The surface we are looking at belongs to an RNA-binding protein from a Planctomycetota bacterium, possibly just one domain of it. Our binder, a nanobody, covers a helix and the loops around it.

The target: MAGSNEISRRDGLTLAQAVKAAGLAETGGQGKFIIREGQIRVNGVPETKPGAQLKVGDRIAMDGEPEWIVTE

The starting nanobody: EVQLVESGGGVVQPGGSLRLSCVASRIPVSSLTIAWYRQTPGNQRDWLATIWSSGRINYADSVKGRFTVSRDNAKNTVYLQMNSLRPEDTALYYCRDYNTNYWGQGTLVTVSS

Backbone model:
């Protein structure tokens, strides 16, 4: 089902916000921490900046978790 | 304040196995998010695996399939089972609590013939 692994960008979405929204971390602080350590990939490449702006179509991945896609 | 003590390191031959322990004190391990790291001299610590308080587990690609994390709440311990060990796994191994950002002292694993 397409809606189960999608995060709407709307008027802006940072990687930290997406990681929290996807439930990939248990708190916002943990989310930023795992991003800074390179545990989160955007389009197959580790992204270490929690404030990185995401675009529609970006794919967010963490080992052992379903991939998430940024939508409108 | 939580404290974490790593143990179980030692010398093993290539292809061997070891189980590392991360014993937590003062806080139930079931409420902690614990990650394993390793470090070789002159290098940064490499993340290996995380067990979240929920029980969800994530592994780095470099160890997926060879290393397994588990948790024993009764012993207040997180384990790292390391199989099919290689010389490049030689390192000082640490566990870390994400909530307090506390690092243990580390336990040395040496894989050599």
């Amino acid at each position: 089902m397409a809606g189960s692994n999608e995060i709407s960008r709307r008027d802006g979405l940072t990687l930290a916000q997406a990681v929290k929204a996807a439930g990939l971390a248990e708190t916002g602080g943990q989310g930023k921490f795992i991003i800074r350590e390179g545990q989160i990939r955007v389009n197959g490449v580790p992204e270490t900046k929690p404030g990185a702006q995401l675009k529609v179509g970006d794919r967010i991945a963490m080992d052992g978790e379903p991939e998430w896609i940024v939508t409108e | 304040e939580v404290q974490l003590v790593e143990s179980g390191g030692g010398v093993v031959q290539p292809g061997g196995s070891l189980r590392l322990s991360c014993v937590a004190s003062r806080i139930p391990v079931s409420s902690l998010t614990i990650a394993w790291y390793r470090q070789t001299p002159g290098n940064q610590r490499d993340w290996l695996a995380t067990i979240w308080s929920s029980g969800r587990i994530n592994y780095a690609d470099s160890v997926k399939g060879r290393f397994t994390v588990s948790r024993d709440n009764a012993k207040n311990t997180v384990y790292l089972q390391m199989n099919s060990l290689r010389p490049e796994d030689t390192a000082l191994y640490y566990c870390r609590d994400y909530n307090t950002n506390y690092w243990g002292q580390g336990t040395l694993v040496t894989v050599s013939s």

Numbering runs straight along each chain, with no antibody scheme. The target's helix presents Gln30, Phe33, Ile34 and Glu37, with Gln39 just beyond. One loop runs from Gly23 to Glu26 and another from Met62 to Glu65, both carrying acidic side chains. The nanobody meets the helix mainly with CDR3 and the loops mainly with CDR2, helped by CDR1 and the framework.

Every structure and every shift in binding here is a computer's prediction, and none is measured. Each design is made from the best one so far, the parent, and compared with it.

## R96K

Carrying R96K, the binder is predicted to attach more firmly. In CDR3, Arg96 lies against the target's Phe33 and forms a salt bridge with Glu37. Lysine keeps the Phe33 contact but gives up the bridge. Elsewhere, the binder's Trp47 reaches the target's Asp63, while its Asn58 leaves Met62. The contacts don't readily explain the gain, though the bridge appears dispensable. We keep Lys96.

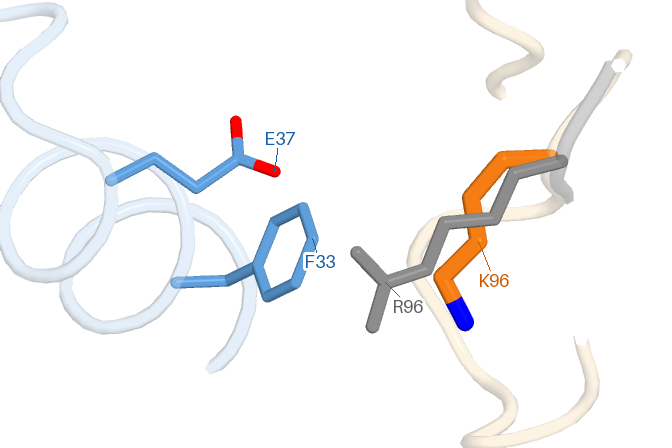
R96K beside the target's Phe33 and Glu37, with the old side chain gray, the new one orange and the target's residues blue. Throughout, dashed lines are the polar contacts of just the one model drawn; the description keeps to bonds found in a majority of the models.

## R56K

I'd call R56K a loser for predicted binding. Arg56, in CDR2, forms a salt bridge with the target's Glu65 and hydrogen-bonds to the backbone of Gly23 and Leu24. Lysine keeps only the bridge. Charge alone seems insufficient: arginine's broad guanidinium group can reach several acceptors at once, tying into both target loops.

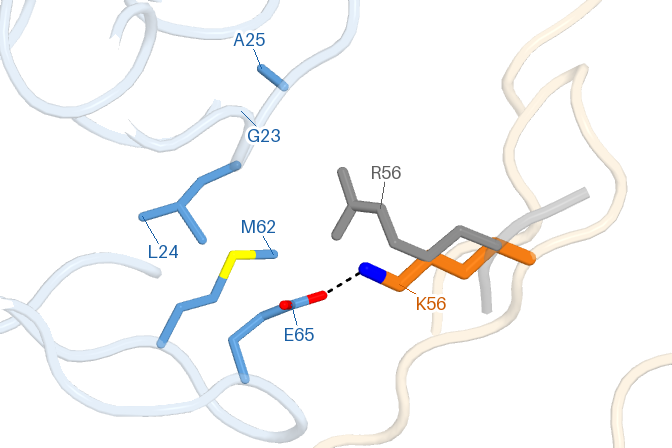
R56K with the target's Gly23, Leu24, Ala25, Met62 and Glu65.

## N58H

The binder with N58H is a weaker predicted hit than the parent. Asn58, in CDR2, hydrogen-bonds to the target's Glu65. Histidine does too, and also rests against Met62 and Glu65, but the binder's Trp47 loses touch with Asp63. The ring may sit less comfortably along this loop, despite its added contact.

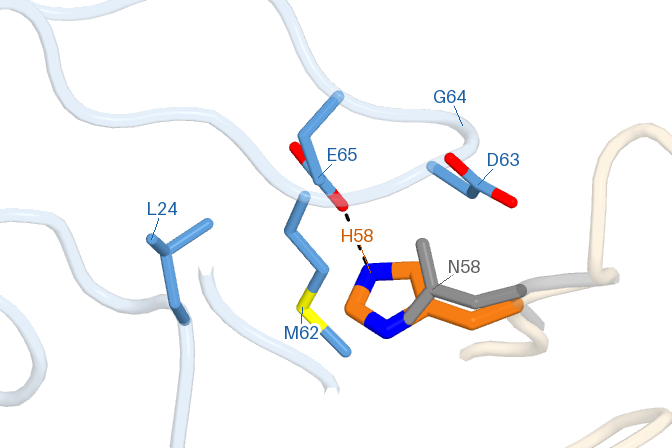
N58H with the target's Leu24 and the stretch from Met62 to Glu65.

## Y98E

With Y98E, the binder is expected to attach far less firmly. Tyr98, in CDR3, lays its ring against the target's Gln30, Phe33 and Ile34 and hydrogen-bonds to Gln39. With glutamate, the model finds no trustworthy binding arrangement. Presumably a small, charged group is poor cover for this largely hydrophobic patch.

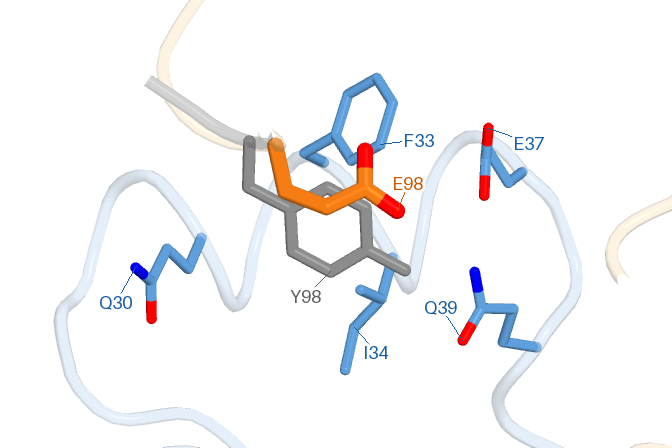
Y98E overlaid on the parent's pose, with the target's Gln30, Phe33, Ile34, Glu37 and Gln39.

## Y98R

I'd call Y98R a heavy loser in the model. Arginine is long and can donate hydrogen bonds, yet no reliable complex emerges to replace tyrosine's fit against the helix and Gln39. Since either charge fares badly, the patch probably prefers a neutral ring, even with the target's Glu37 nearby.

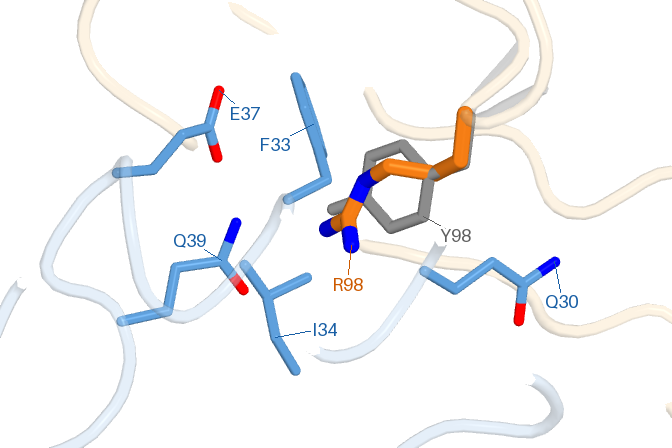
Y98R overlaid on the parent's pose, with the target's Gln30, Phe33, Ile34, Glu37 and Gln39.

## N99D

N99D gives a stronger predicted hit than the parent. Asn99, in CDR3, only grazes the target's Gln30, whereas aspartate hydrogen-bonds to it. A carboxylate is a good acceptor for glutamine's amide, which plausibly explains the gain. Over in CDR2, Ser54 gains a hydrogen bond to the target's Glu26 as Ser53 loses its backbone bond there. Asp99 joins Lys96 in the parent.

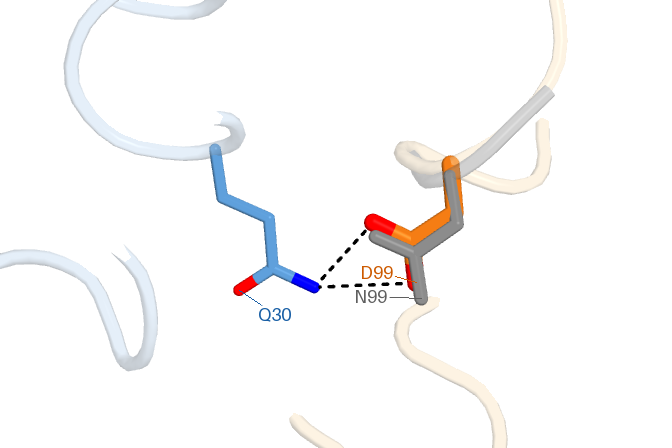
N99D beside the target's Gln30.

## R56Y

Carrying R56Y, the binder is predicted to hold on far less firmly. Arginine's links to the target's Gly23, Leu24 and Glu65 vanish, and tyrosine leans on Glu26 instead. The whole binder shifts, its Tyr37 parting from Glu37 and its Asn58 losing the bond to Glu65. That suggests Arg56 helps hold the nanobody in register.

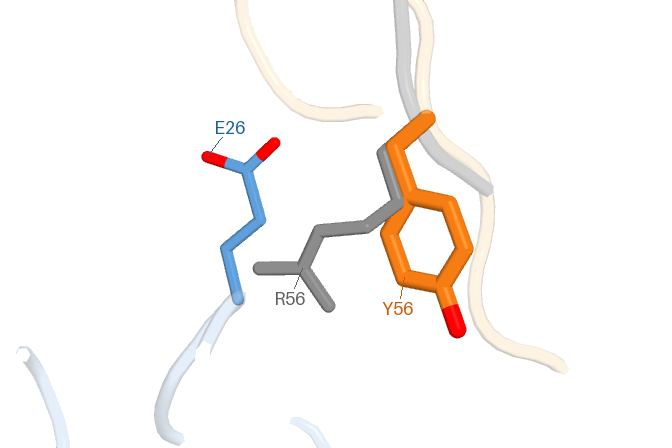
R56Y near the target's Glu26, with the old binder overlaid on the new pose.

## Y98W

On the prediction, I'd call Y98W a big loser. Tryptophan is aromatic, but the model cannot place this binder with any assurance. The double ring may be too bulky for tyrosine's seat against the target's Gln30, Phe33 and Ile34, and it has no hydroxyl to offer Gln39.

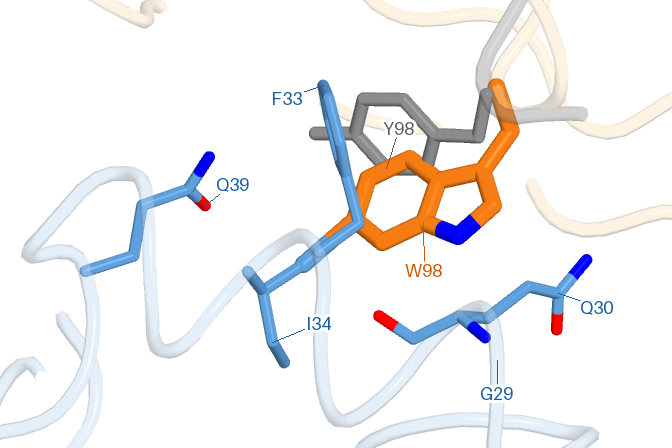
Y98W with the target's Gly29, Gln30, Phe33, Ile34 and Gln39.

## N58S

The binder with N58S is a much weaker predicted hit. In this parent, Asn58 touches the target's Met62 and hydrogen-bonds to Glu65; serine keeps only the bond. The binder's Trp47 moves from Asp63 to Met62, and its Thr33 gains a bond to Gln30. These contacts hardly explain so large a drop, but with histidine also worse, asparagine's intermediate size may matter.

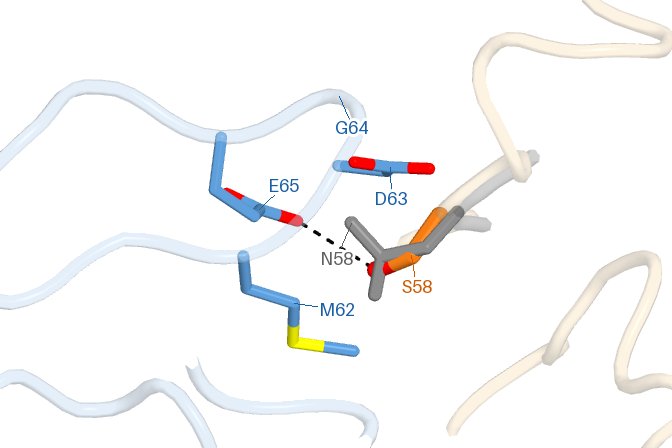
N58S with the target's Met62, Asp63, Gly64 and Glu65.

## W52Y

With W52Y, we expect the binder to attach far less firmly. Trp52, in CDR2, spreads across the target's Leu24, Ala25, Glu26 and Gln30, spanning loop and helix. Tyrosine leaves the model without a dependable complex. The smaller ring probably cannot cover the same ground.

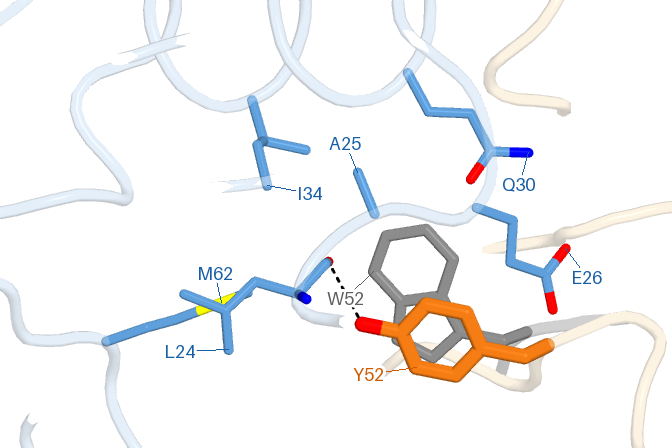
W52Y with the target's Leu24, Ala25, Glu26, Gln30, Ile34 and Met62.

## S53D

I'd call S53D a severe loser for modelled binding. Ser53, in CDR2, hydrogen-bonds to the target's Glu26, and with aspartate no convincing arrangement is found. The likely trouble is that a hydroxyl donor becomes a negative charge facing another negative charge.

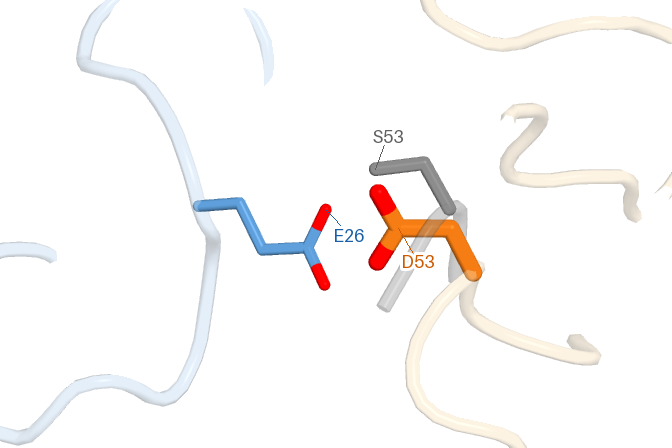
S53D beside the target's Glu26.

## Y98H

Y98H makes a far weaker predicted hit than the parent. Histidine offers a ring and hydrogen bonding, yet its placement on the target is left uncertain. Smaller and more polar than tyrosine, it may neither cover the target's Phe33 and Ile34 nor reach Gln39.

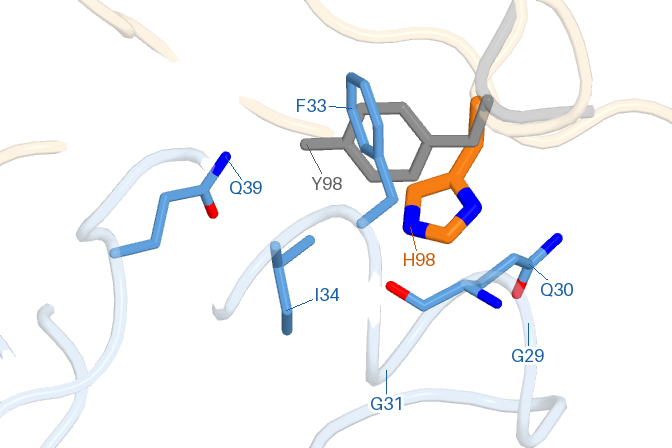
Y98H overlaid on the parent's pose, with the target's Gly29, Gln30, Gly31, Phe33, Ile34 and Gln39.

## R56E

Carrying R56E, the binder should attach less firmly, by the model's estimate. The backbone bonds to the target's Gly23 and Leu24 go, as does the bridge to Glu65. The nanobody sits differently, with the new glutamate near the like-charged Glu26. Glutamate cannot donate arginine's hydrogen bonds, though the contacts don't say why it costs less than tyrosine.

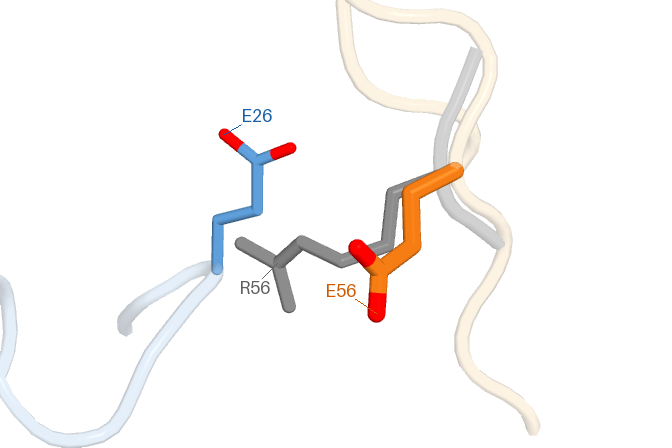
R56E near the target's Glu26, with the old binder overlaid on the new pose.

## Y98F

I'd call Y98F a loser for predicted binding. Phenylalanine keeps the ring against the target's Gln30, Phe33 and Ile34, but without the hydroxyl the bond to Gln39 goes. The binder's Trp52 also slips off Leu24. This is milder than the other replacements at 98, suggesting that the six-membered ring secures the fit and the hydroxyl strengthens it.

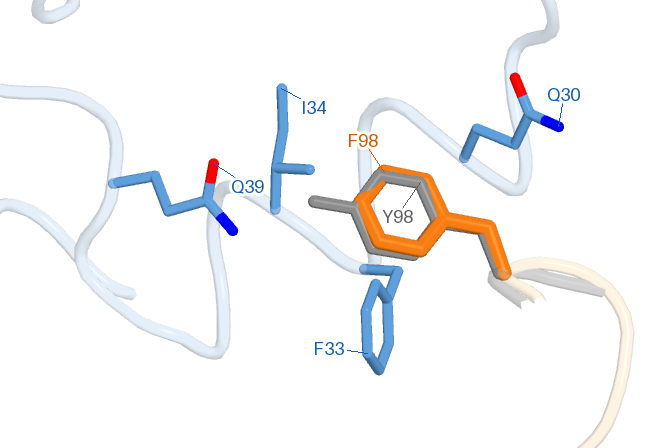
Y98F with the target's Gln30, Phe33, Ile34 and Gln39.

## S54Y

The binder with S54Y is a far weaker hit in the prediction. Ser54, in CDR2, holds the target's Glu26 through both backbone and side chain. With tyrosine, no credible complex appears. It still has a hydroxyl, but on a long, bulky ring that probably disrupts this close approach.

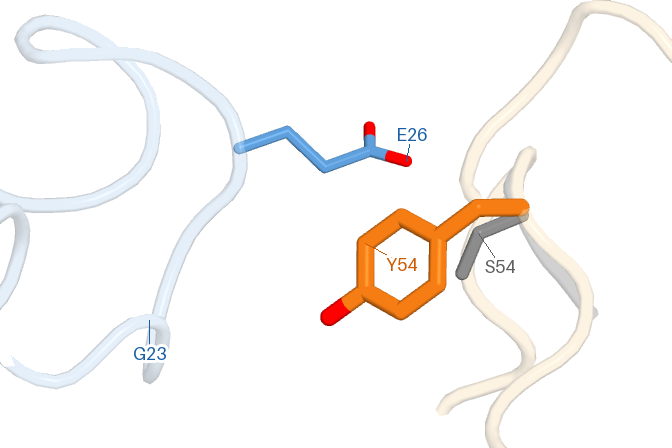
S54Y with the target's Gly23 and Glu26.

## D99G

With D99G, the binder is expected to attach less firmly. Glycine loses aspartate's bond to the target's Gln30 and makes no lasting contact of its own. The serines also switch back: the binder's Ser53 regains its backbone bond to Glu26, and Ser54 loses a bond there. This supports the idea that the carboxylate at 99 does useful work.

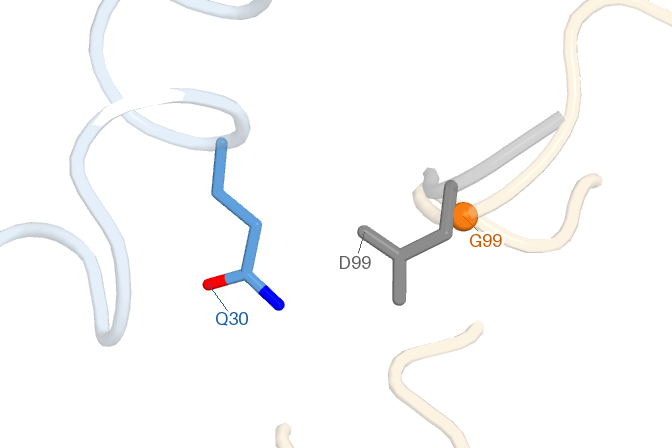
D99G beside the target's Gln30.

## Y59G

I'd call Y59G a winner for predicted binding. Tyr59, in CDR2, only brushes the target's Asp63 and Gly64, and glycine does the same. The differences lie with its neighbors. The binder's Asn58 trades its hydrogen bond to Glu65 for one to the Asp63 backbone and settles against Gly64, while Ser53 recovers its backbone bond to Glu26. Removing the ring may let CDR2 adjust to the target. Gly59 goes into the parent.

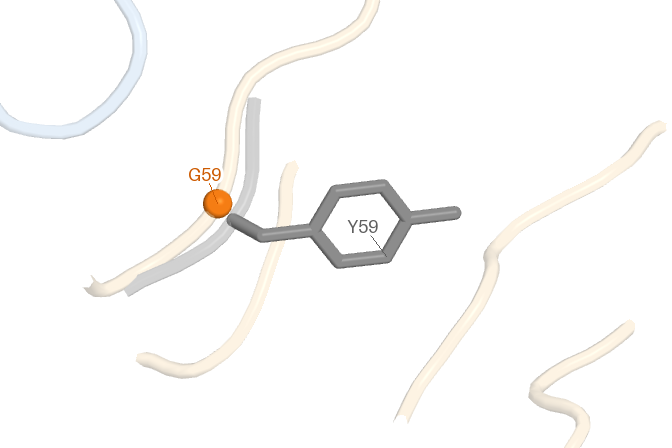
Y59G, with no target residue close enough to be drawn.

## G59V

The binder with G59V is a predicted hit comparable to the parent. Valine merely skims the target's Asp63. The binder's Asn58 regains Met62 and its hydrogen bond to Glu65 but no longer nestles against Gly64 and Glu65, and Tyr37 loses a bond to Gln39. These exchanges apparently balance, so glycine's flexibility seems unnecessary, and shedding the large ring may be what counts. The parent keeps Gly59.

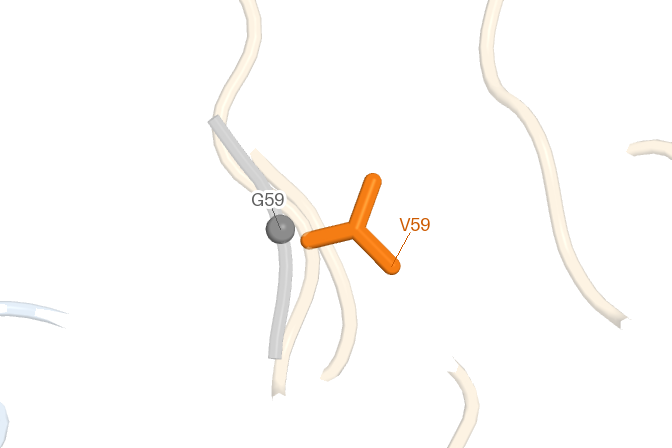
G59V, with no target residue near enough to be shown.

## What this target wants

The best design is R96K+N99D+Y59G. It is predicted to bind far better than the starting nanobody, and the model is confident of its interface.

Its sequence: EVQLVESGGGVVQPGGSLRLSCVASRIPVSSLTIAWYRQTPGNQRDWLATIWSSGRINGADSVKGRFTVSRDNAKNTVYLQMNSLRPEDTALYYCKDYDTNYWGQGTLVTVSS

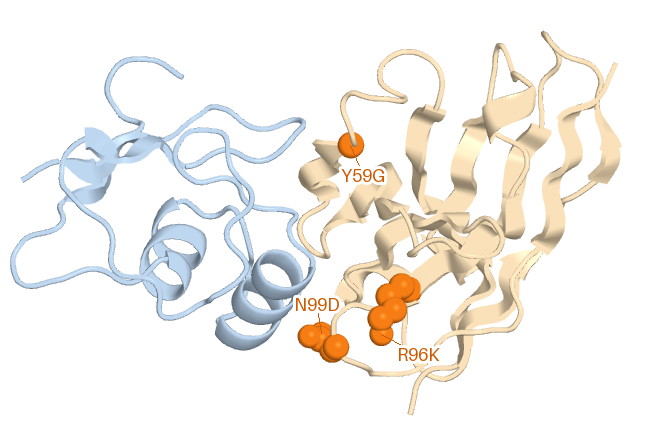
The final complex, with the target pale blue, the binder pale orange and the side chains that differ from the start as orange spheres.

On the target's helix, the predictions favor tyrosine at binder position 98, its ring against Gln30, Phe33 and Ile34 and its hydroxyl reaching Gln39. Beside it they favor lysine over arginine at 96, against Phe33, and aspartate at 99 to accept a bond from Gln30.

Across the loops, they favor tryptophan's broad face at 52 and small hydroxyl side chains at 53 and 54, which join the binder's Thr33 around the target's Glu26. They favor arginine at 56, linking the Gly23 and Leu24 backbone to Glu65, asparagine at 58 along the Asp63 loop, and a smaller residue than tyrosine at 59. The framework's Tyr37, Trp47 and Asp61 also make contact, but no design tests them.

The predictions argue against acids at 53 and 56, large rings at 54 and 56, and charge or a differently sized ring at 98. Even close substitutes cost something at 52, 56 and 98. The modelled gains come instead from residues next to the main contacts, with those contacts' own side chains left in place.